# Mutating a nanobody against a bacterial DUF3052 domain-containing protein

The target, a DUF3052 domain-containing protein: MVAGYSGTSLAKKLGVKDAQRTWRYAMPVMVAEEIAQCGVSPTLFEAPAPGLEMAHLFVTRRQELAKMLAELRVLLASDGMIWVSWPKKAAKIPTEVSEDIVRAEALPLGLVDIKVCAVDETWSGLKLVVRRSERSQK

The starting nanobody, numbered sequentially along its chain: QLQLVESGGGLVQAGGSMRLSCAASGTISDDIMGWHRQAPGKQRELVAKILRGVTSYDDSVKGRFTISRDNTKNTVYLQMNSLKVEDTAVYYCAAERLGTTPKTYWGQGTQVTVSS

In silico complex, binder last:
Amino acid sequence: MVAGYSGTSLAKKLGVKDAQRTWRYAMPVMVAEEIAQCGVSPTLFEAPAPGLEMAHLFVTRRQELAKMLAELRVLLASDGMIWVSWPKKAAKIPTEVSEDIVRAEALPLGLVDIKVCAVDETWSGLKLVVRRSERSQK
Amino acid sequence: QLQLVESGGGLVQAGGSMRLSCAASGTISDDIMGWHRQAPGKQRELVAKILRGVTSYDDSVKGRFTISRDNTKNTVYLQMNSLKVEDTAVYYCAAERLGTTPKTYWGQGTQVTVSS
């Protein structure tokens, strides 16, 4: 049995790097442990901070998602990324958040989706970045 | 076409305070509003920005400067306290319009001079 050995590591899937300025919101302990086992050492902030290169949000409420994306749009480095994770339908966890909802909240803020993946058996993820045209002048 | 007009600049002694205002010709509630500054011989640099009450500051001004906005007046403010000679610069208001046709609008600038 080779679970987790057959494909790309979670750190590689998410783009986690050493010394990366990173904030995580509500990340399940098992997800954090899996990333740590990949041997990468990001710089973890306890709260959102200016110049973040990576933020990973685990959310089930639309209002909470919208508020945090607006905050991160101000704080994120111009070449940074935001991963938004929500429960897969098979997990049977109540959620207002879906891929379409993440996109609907992100696009008005100039954040565009560039990648989708499974984070684990429970959580999906969508990668957001600042739209290229808005980054060229910052 | 959005227009931005800064006011409130002038001469102030080190340690003093000053408030800049930026009046917008239209709605700015969904824009990233910011203050930038350019000292003689230097590149323009970001000082502070705000979107929907969330603020971010350059390290050199944290704790001394406060950005705020009044959307009913389409106005952005920069409260500058504990001013230092190195804060001397032309200060520019900026509106970063997001969405499908992104654009940055700039004001004309207002001079702030901090004397020792």
């Amino acid at each position: 049995m080779v679970a987790g050995y057959s494909g790309t590591s979670l750190a590689k899937k998410l783009g986690v790097k050493d010394a990366q300025r990173t904030w995580r919101y509500a990340m399940p302990v098992m997800v954090a442990e899996e990333i740590a086992q990949c041997g990468v050492s990001p710089t973890l902030f306890e709260a959102p901070a200016p110049g973040l290169e990576m933020a990973h949000l685990f959310v089930t409420r639309r209002q909470e998602l919208a508020k945090m994306l607006a905050e991160l749009r101000v704080l994120l480095a111009s070449d940074g990324m935001i991963w938004v994770s929500w429960p897969k339908k098979a997990a049977k966890i109540p959620t207002e958040v879906s891929e379409d909802i993440v996109r609907a909240e992100a696009l008005p803020l100039g954040l565009v989706d560039i990648k989708v993946c499974a984070v684990d058996e429970t959580w999906s993820g969508l990668k957001l970045v600042v739209r290229r045209s808005e980054r060229s002048q910052k | 076409q959005l227009q931005l007009v800064e006011s409130g600049g002038g001469l102030v002694q080190a340690g003093g305070s000053m408030r800049l205002s930026c009046a917008a010709s239209g709605t700015i509630s969904d824009d990233i509003m910011g203050w930038h500054r350019q000292a003689p011989g230097k590149q323009r640099e970001l000082v502070a920005k705000i979107l929907r009450g969330v603020t971010s500051y350059d390290d050199s001004v944290k704790g001394r400067f406060t950005i705020s906005r009044d959307n009913t007046k389409n106005t952005v403010y920069l409260q500058m306290n504990s001013l230092k000679v190195e804060d001397t610069a032309v200060y520019y208001c900026a509106a970063e319009r997001l969405g499908t046709t992104p654009k940055t609008y700039w004001g004309q600038g207002t001079q702030v001079t901090v004397s020792s």

All structures and binding outcomes here are computed predictions, untested by experiment.

## Ile32 to Trp, Arg52 to Phe and Pro102 to Ser

Do Ile32 to Trp in CDR1, Arg52 to Phe in CDR2 and Pro102 to Ser in CDR3 hurt the nanobody's binding? Yes, predicted binding suffers, so the starting design stays.

Originally, Ile32 rests against target Arg73, Arg52 grazes target Ala70 and Leu109, and Pro102 brushes target Ser133 and Glu134. The candidate cannot be placed reliably, and no single mutation can be blamed.

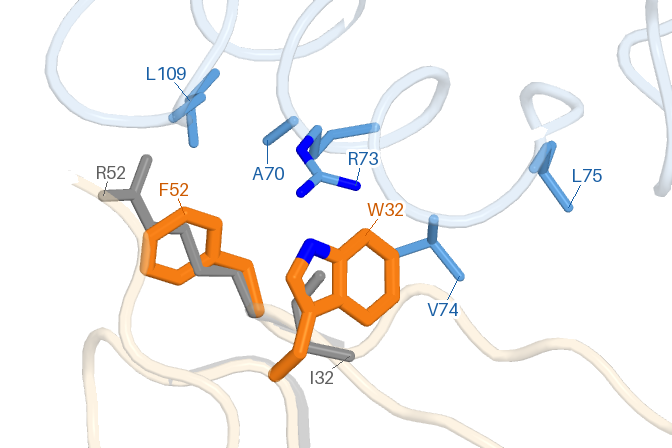
Arg52 to Phe and Ile32 to Trp are overlaid on the earlier pose, with old side chains gray, new ones orange and target residues, including Ala70, Arg73 and Leu109, blue. Throughout, dashed lines are the polar contacts of just the one model drawn; the description keeps to bonds found in a majority of the models.

## Ser56 to Leu

What does Ser56 to Leu in CDR2 do to binding? It strengthens predicted binding, and this candidate becomes the best design so far.

Serine hardly reaches target Pro50, Val74 and Leu75, whereas leucine nestles against them. This nonpolar patch probably suits a larger, greasy side chain better than a small hydroxyl group.

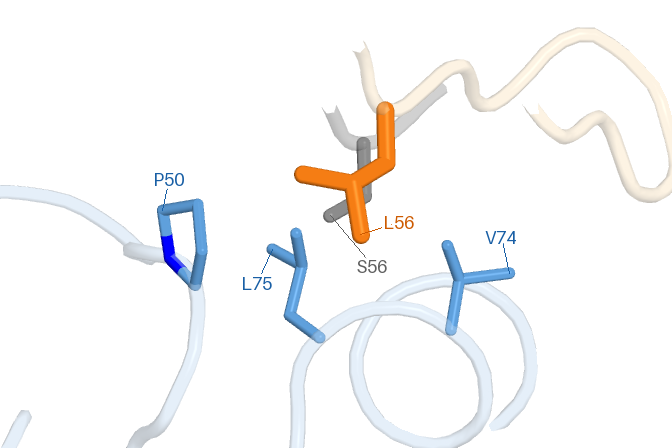
Ser56 to Leu is shown beside target Pro50, Val74 and Leu75.

## Arg52 to Leu

Would Arg52 to Leu in CDR2 count as affinity maturation? No, predicted affinity erodes sharply, and arginine stays.

Arg52 only skims target Ala70 and Leu109, yet with leucine the nanobody has no dependable placement. Such light contacts do not explain so large a loss.

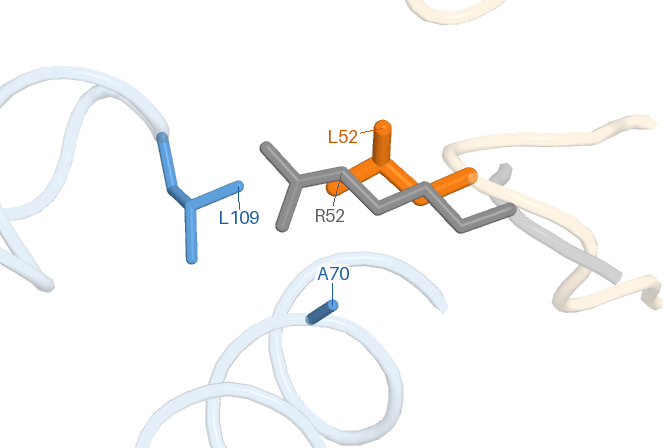
Arg52 to Leu appears near target Ala70 and Leu109.

## Leu51 to Ala

How does Leu51 to Ala in CDR2 alter recognition of the target? Modelled recognition becomes much worse, so the mutation is dropped.

Leu51 lies against Ala70 and Val74, about a turn apart on a target helix. Alanine is probably too short to cover that nonpolar surface, though the candidate's position is too uncertain to confirm this.

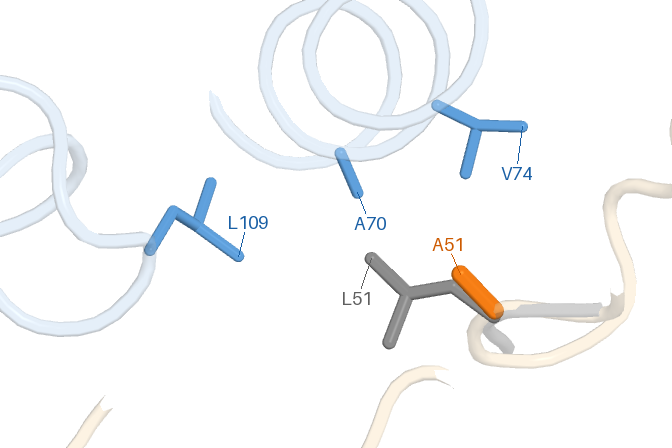
Leu51 to Ala is overlaid on the earlier pose beside target Ala70, Val74 and Leu109.

## Leu98 to Tyr

Does Leu98 to Tyr in CDR3 hurt binding? Yes, it badly hurts predicted binding, and leucine is kept.

Leu98 makes a hydrophobic contact with target Leu109, while the tyrosine candidate yields no convincing complex. A rigid ring tipped with a hydroxyl may fit poorly where a branched aliphatic group sits.

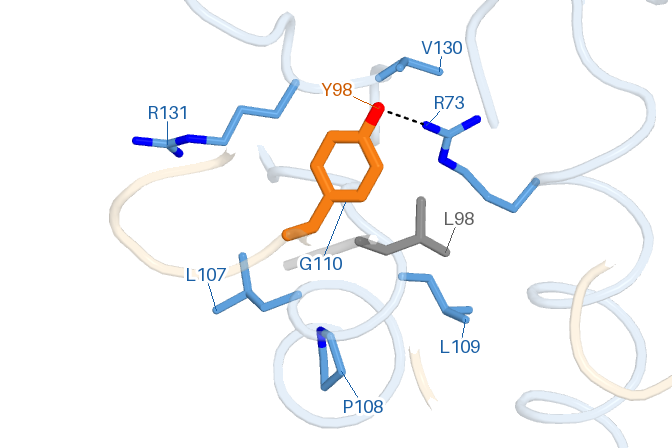
Leu98 to Tyr is shown among target residues including Arg73, Pro108, Leu109 and Arg131.

## Lys49 to Ile

What does Lys49 to Ile in CDR2 do to binding? Nothing notable: predicted binding holds steady, and the best design so far keeps lysine.

Both side chains lean on target Val74. Lysine has a long hydrocarbon stem beneath its charge, and isoleucine plausibly supplies a similar surface.

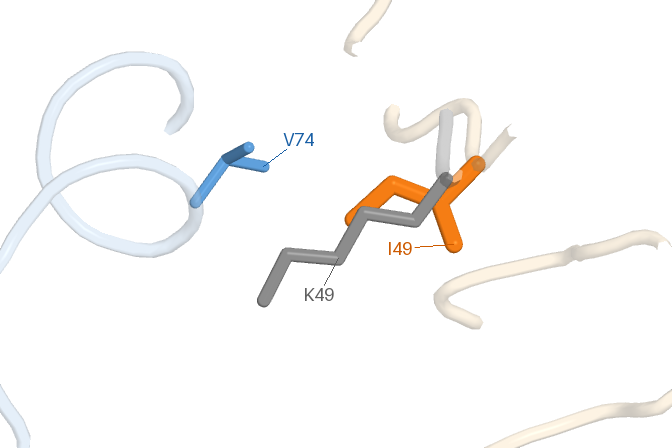
Lys49 to Ile appears next to target Val74.

## Pro102 to Tyr

Is Pro102 to Tyr in CDR3 an affinity-maturing change? No, computed affinity stays about flat, so proline remains.

Proline lightly touches target Ser133 and Glu134, and tyrosine settles more fully against Glu134. A closer contact evidently need not improve the interface as a whole.

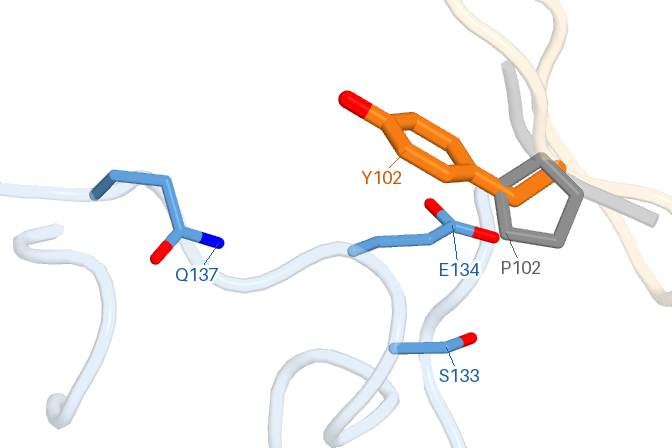
Pro102 to Tyr is shown with target Ser133, Glu134 and Gln137.

## Leu98 to Gln

How does Leu98 to Gln in CDR3 alter the way the nanobody recognises its target? Predicted recognition worsens greatly, and the candidate is set aside.

Leucine's contact with target Leu109 gives way to an uncertain binding arrangement. Glutamine is near leucine in size but polar, so this result and the tyrosine result together suggest that both shape and hydrophobicity matter.

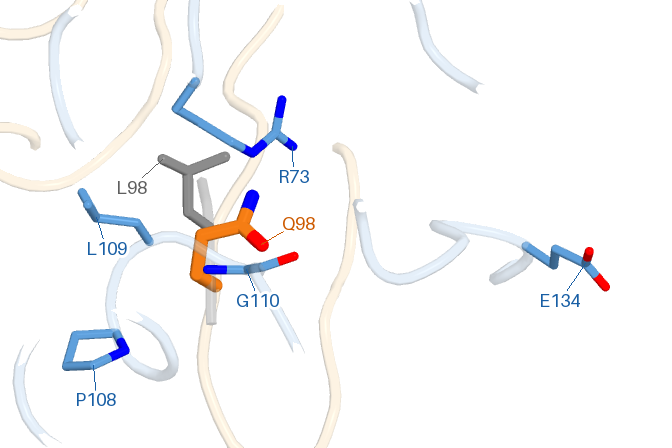
Leu98 to Gln appears among target Arg73, Pro108, Leu109, Gly110 and Glu134.

## Leu51 to Met

Does Leu51 to Met in CDR2 hurt binding? Yes, modelled binding falls steeply, so Leu51 stays.

Leucine covers target Ala70 and Val74, but no trustworthy pose emerges with methionine. Since both small alanine and long, flexible methionine fare badly, the site seems to favor leucine's branched shape over nonpolar character alone.

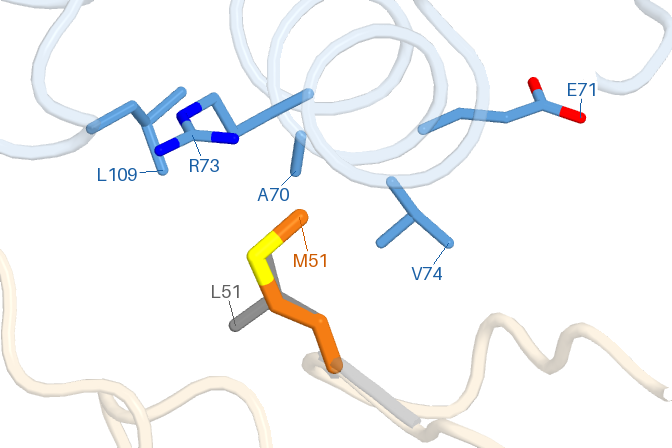
Leu51 to Met is overlaid on the earlier pose near target residues including Ala70, Arg73 and Val74.

## Leu56 to Tyr

What does Leu56 to Tyr in CDR2 do to binding? It greatly weakens predicted binding, and leucine is retained.

Leu56 fits against target Pro50, Val74 and Leu75, whereas tyrosine leaves the nanobody's position in doubt. If serine is too small for this patch, tyrosine may be too bulky.

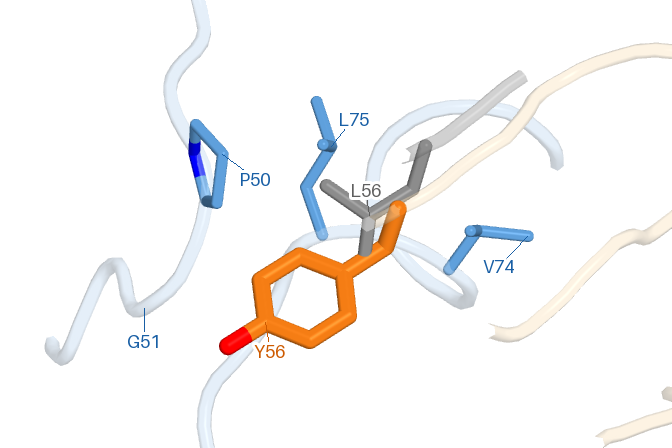
Leu56 to Tyr is shown beside target Pro50, Gly51, Val74 and Leu75.

## Thr104 to Asn

Would Thr104 to Asn in CDR3 mature affinity? No, expected affinity is about the same, and threonine stays.

Threonine has no consistent contact with the target at this stage, and asparagine merely grazes target Ser133. Exchanging small polar residues at the rim probably leaves the main interactions undisturbed.

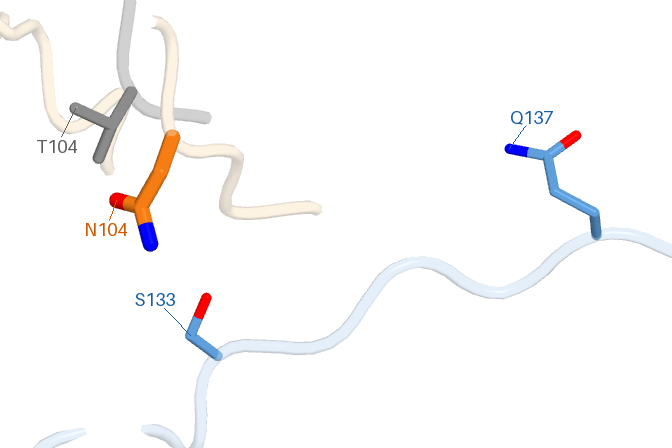
Thr104 to Asn appears near target Ser133 and Gln137.

## Val54 to His, Glu96 to Arg and Thr100 to Pro

How do Val54 to His in CDR2, with Glu96 to Arg and Thr100 to Pro in CDR3, alter recognition? Predicted recognition improves, and all three join Leu56 in the best design so far.

Val54 lies against target Glu71 and Val74. Histidine instead meets Ala70 and Glu71, and its polar ring hydrogen-bonds to the backbone of target Lys67, which valine's side chain cannot do.

Glu96 has no steady partner just before this change. The longer arginine reaches target Gln137 and hydrogen-bonds to the backbone of target Lys138, although it brings a positive charge near the target's own Arg73. Position 100 only brushes target Arg131 as either residue. The new hydrogen bonds may help, but the gain belongs to the combination.

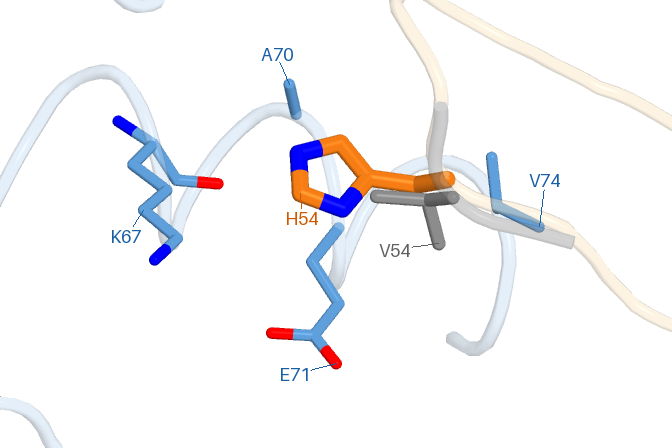
Val54 to His is shown with target Lys67, Ala70, Glu71 and Val74.

## Leu98 to Trp

Does Leu98 to Trp in CDR3 hurt binding? Yes, it is predicted to hurt severely, so leucine stays again.

Leu98 still rests on target Leu109, and the tryptophan candidate finds no reliable placement. Tryptophan offers plenty of nonpolar surface, so its showing, alongside tyrosine and glutamine, points to a need for a compact aliphatic side chain.

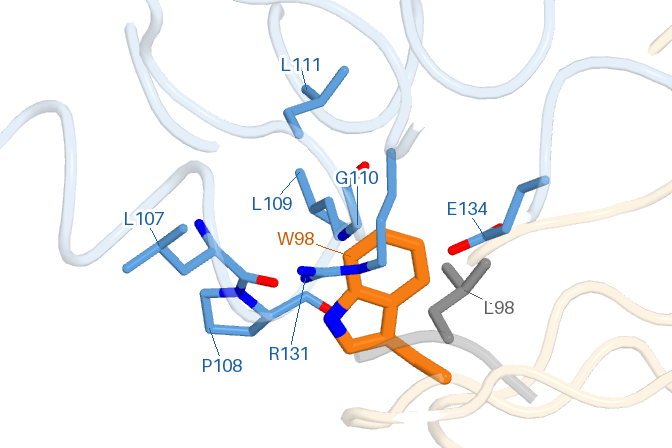
Leu98 to Trp is overlaid on the earlier pose among target residues including Pro108, Leu109 and Arg131.

## Ile32 to Leu, His54 to Ala and Leu56 to Ser

What do Ile32 to Leu in CDR1, with His54 to Ala and Leu56 to Ser in CDR2, do to binding? They weaken computed binding drastically, and the candidate is discarded.

Beforehand, Ile32 contacts target Arg73, His54 engages target Lys67, Ala70 and Glu71, and Leu56 meets target Pro50 and Val74. Afterwards, the complex cannot be modelled with confidence. Shrinking the CDR2 side chains could strip away useful packing, but this candidate does not separate the mutations' effects.

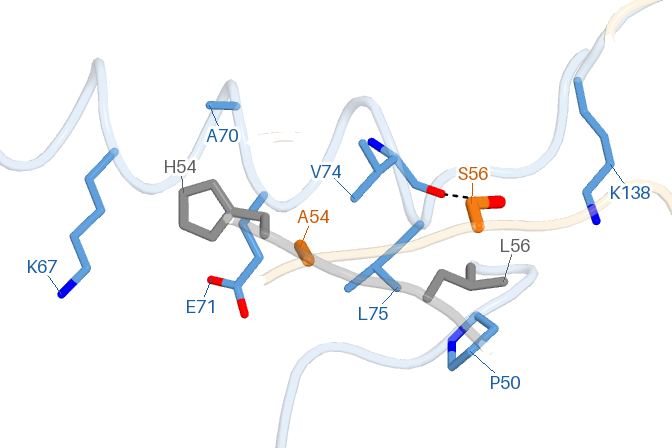
His54 to Ala and Leu56 to Ser appear with target residues including Pro50, Ala70, Glu71 and Val74.

## Pro102 to Trp

Would Pro102 to Trp in CDR3 be considered affinity-maturing? No, it erodes predicted affinity heavily, and proline is kept.

Pro102 now sits against target Arg131 and Glu134, and tryptophan gives no clear pose. Tyrosine is tolerated in the earlier design, where proline's contacts are lighter, so the loss may reflect tryptophan's greater bulk, a closer-fitting loop, or both.

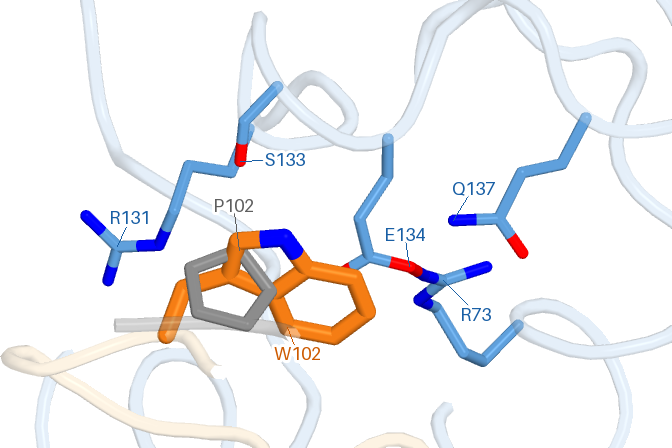
Pro102 to Trp is shown near target Arg73, Arg131, Ser133, Glu134 and Gln137.

## Ile32 to Leu

How does Ile32 to Leu in CDR1, on its own, alter recognition? Modelled recognition improves, making this candidate the best design so far.

Isoleucine presses on target Arg73, while leucine only skims Arg73 and Val74. Meanwhile, the nanobody's Leu98 gains contact with Arg73, so moving the side chain's branch point may let its neighbors fit better. The result also suggests that the earlier loss involving Leu32 stems from the accompanying CDR2 mutations.

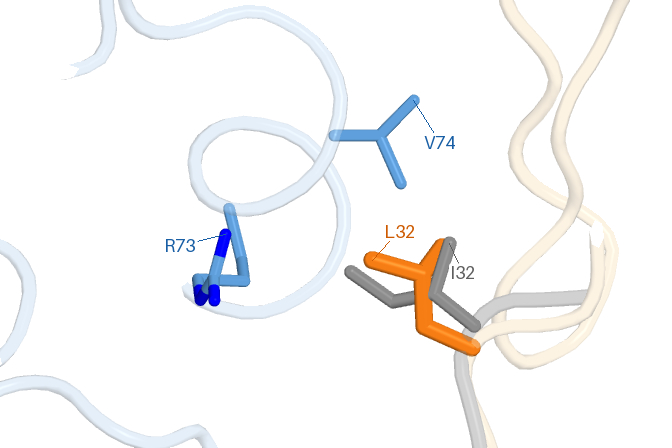
Ile32 to Leu appears beside target Arg73 and Val74.

## His54 to Ser, Arg96 to Glu and Thr101 to Ser

Do His54 to Ser in CDR2, with Arg96 to Glu and Thr101 to Ser in CDR3, hurt binding? Yes, predicted binding is far weaker, and none is carried forward.

His54 contacts target Ala70 and Glu71, but serine keeps only Glu71. Arg96, despite lying near target Arg73, forms a salt bridge with target Glu134 and hydrogen bonds to Gln137 and the Lys138 backbone. Glutamate trades these for a salt bridge with Arg73. Position 101 makes no steady contact either way.

The pose also shifts, and the nanobody's Leu51 loses target Ala70. An attractive charge pair apparently cannot offset these combined losses, though each mutation's share is unknown.

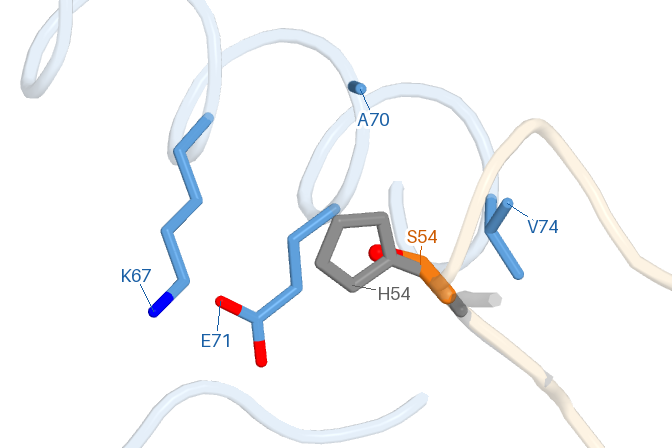
His54 to Ser is shown with target Lys67, Ala70, Glu71 and Val74.

## The final design and what the target wants

The best design overall carries Ile32 to Leu, Val54 to His, Ser56 to Leu, Glu96 to Arg and Thr100 to Pro. Its predicted binding is far better than the starting nanobody's, and its interface is modelled with confidence.

The final sequence: QLQLVESGGGLVQAGGSMRLSCAASGTISDDLMGWHRQAPGKQRELVAKILRGHTLYDDSVKGRFTISRDNTKNTVYLQMNSLKVEDTAVYYCAARRLGPTPKTYWGQGTQVTVSS

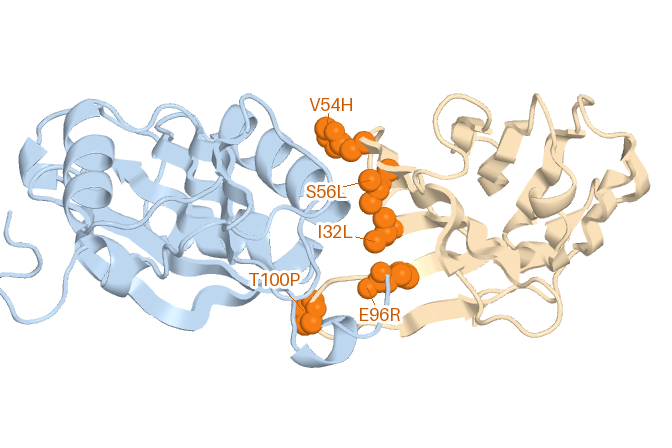
The final complex shows the target in pale blue and the nanobody in pale orange, with mutated side chains as orange spheres.

The predictions favor an interface built on leucines, whose moderate size and branching appear to suit this target's nonpolar patches. In the final design, Leu51 covers target Ala70, Arg73 and Val74, Leu56 meets target Pro50, and Leu98 lies against target Arg73 and Leu109. Leucine is also preferred to isoleucine at position 32, perhaps indirectly, while position 49 can meet target Val74 with either lysine or isoleucine.

Around that core, the predictions favor His54 against target Ala70 and Glu71, and Arg96 reaching target Glu134, Gln137 and Lys138, although neither these nor Pro100 is tested alone. CDR3 also hydrogen-bonds to target Pro108 and Arg131 through the Gly99 backbone and to Gln137 through Thr104, while Pro102 rests on target Arg131 and Glu134.

They argue against alanine or methionine at nanobody position 51, tyrosine or a return to serine at 56, aromatic rings or glutamine at 98, and tryptophan at 102. They also favor keeping Arg52, however slight its contacts look.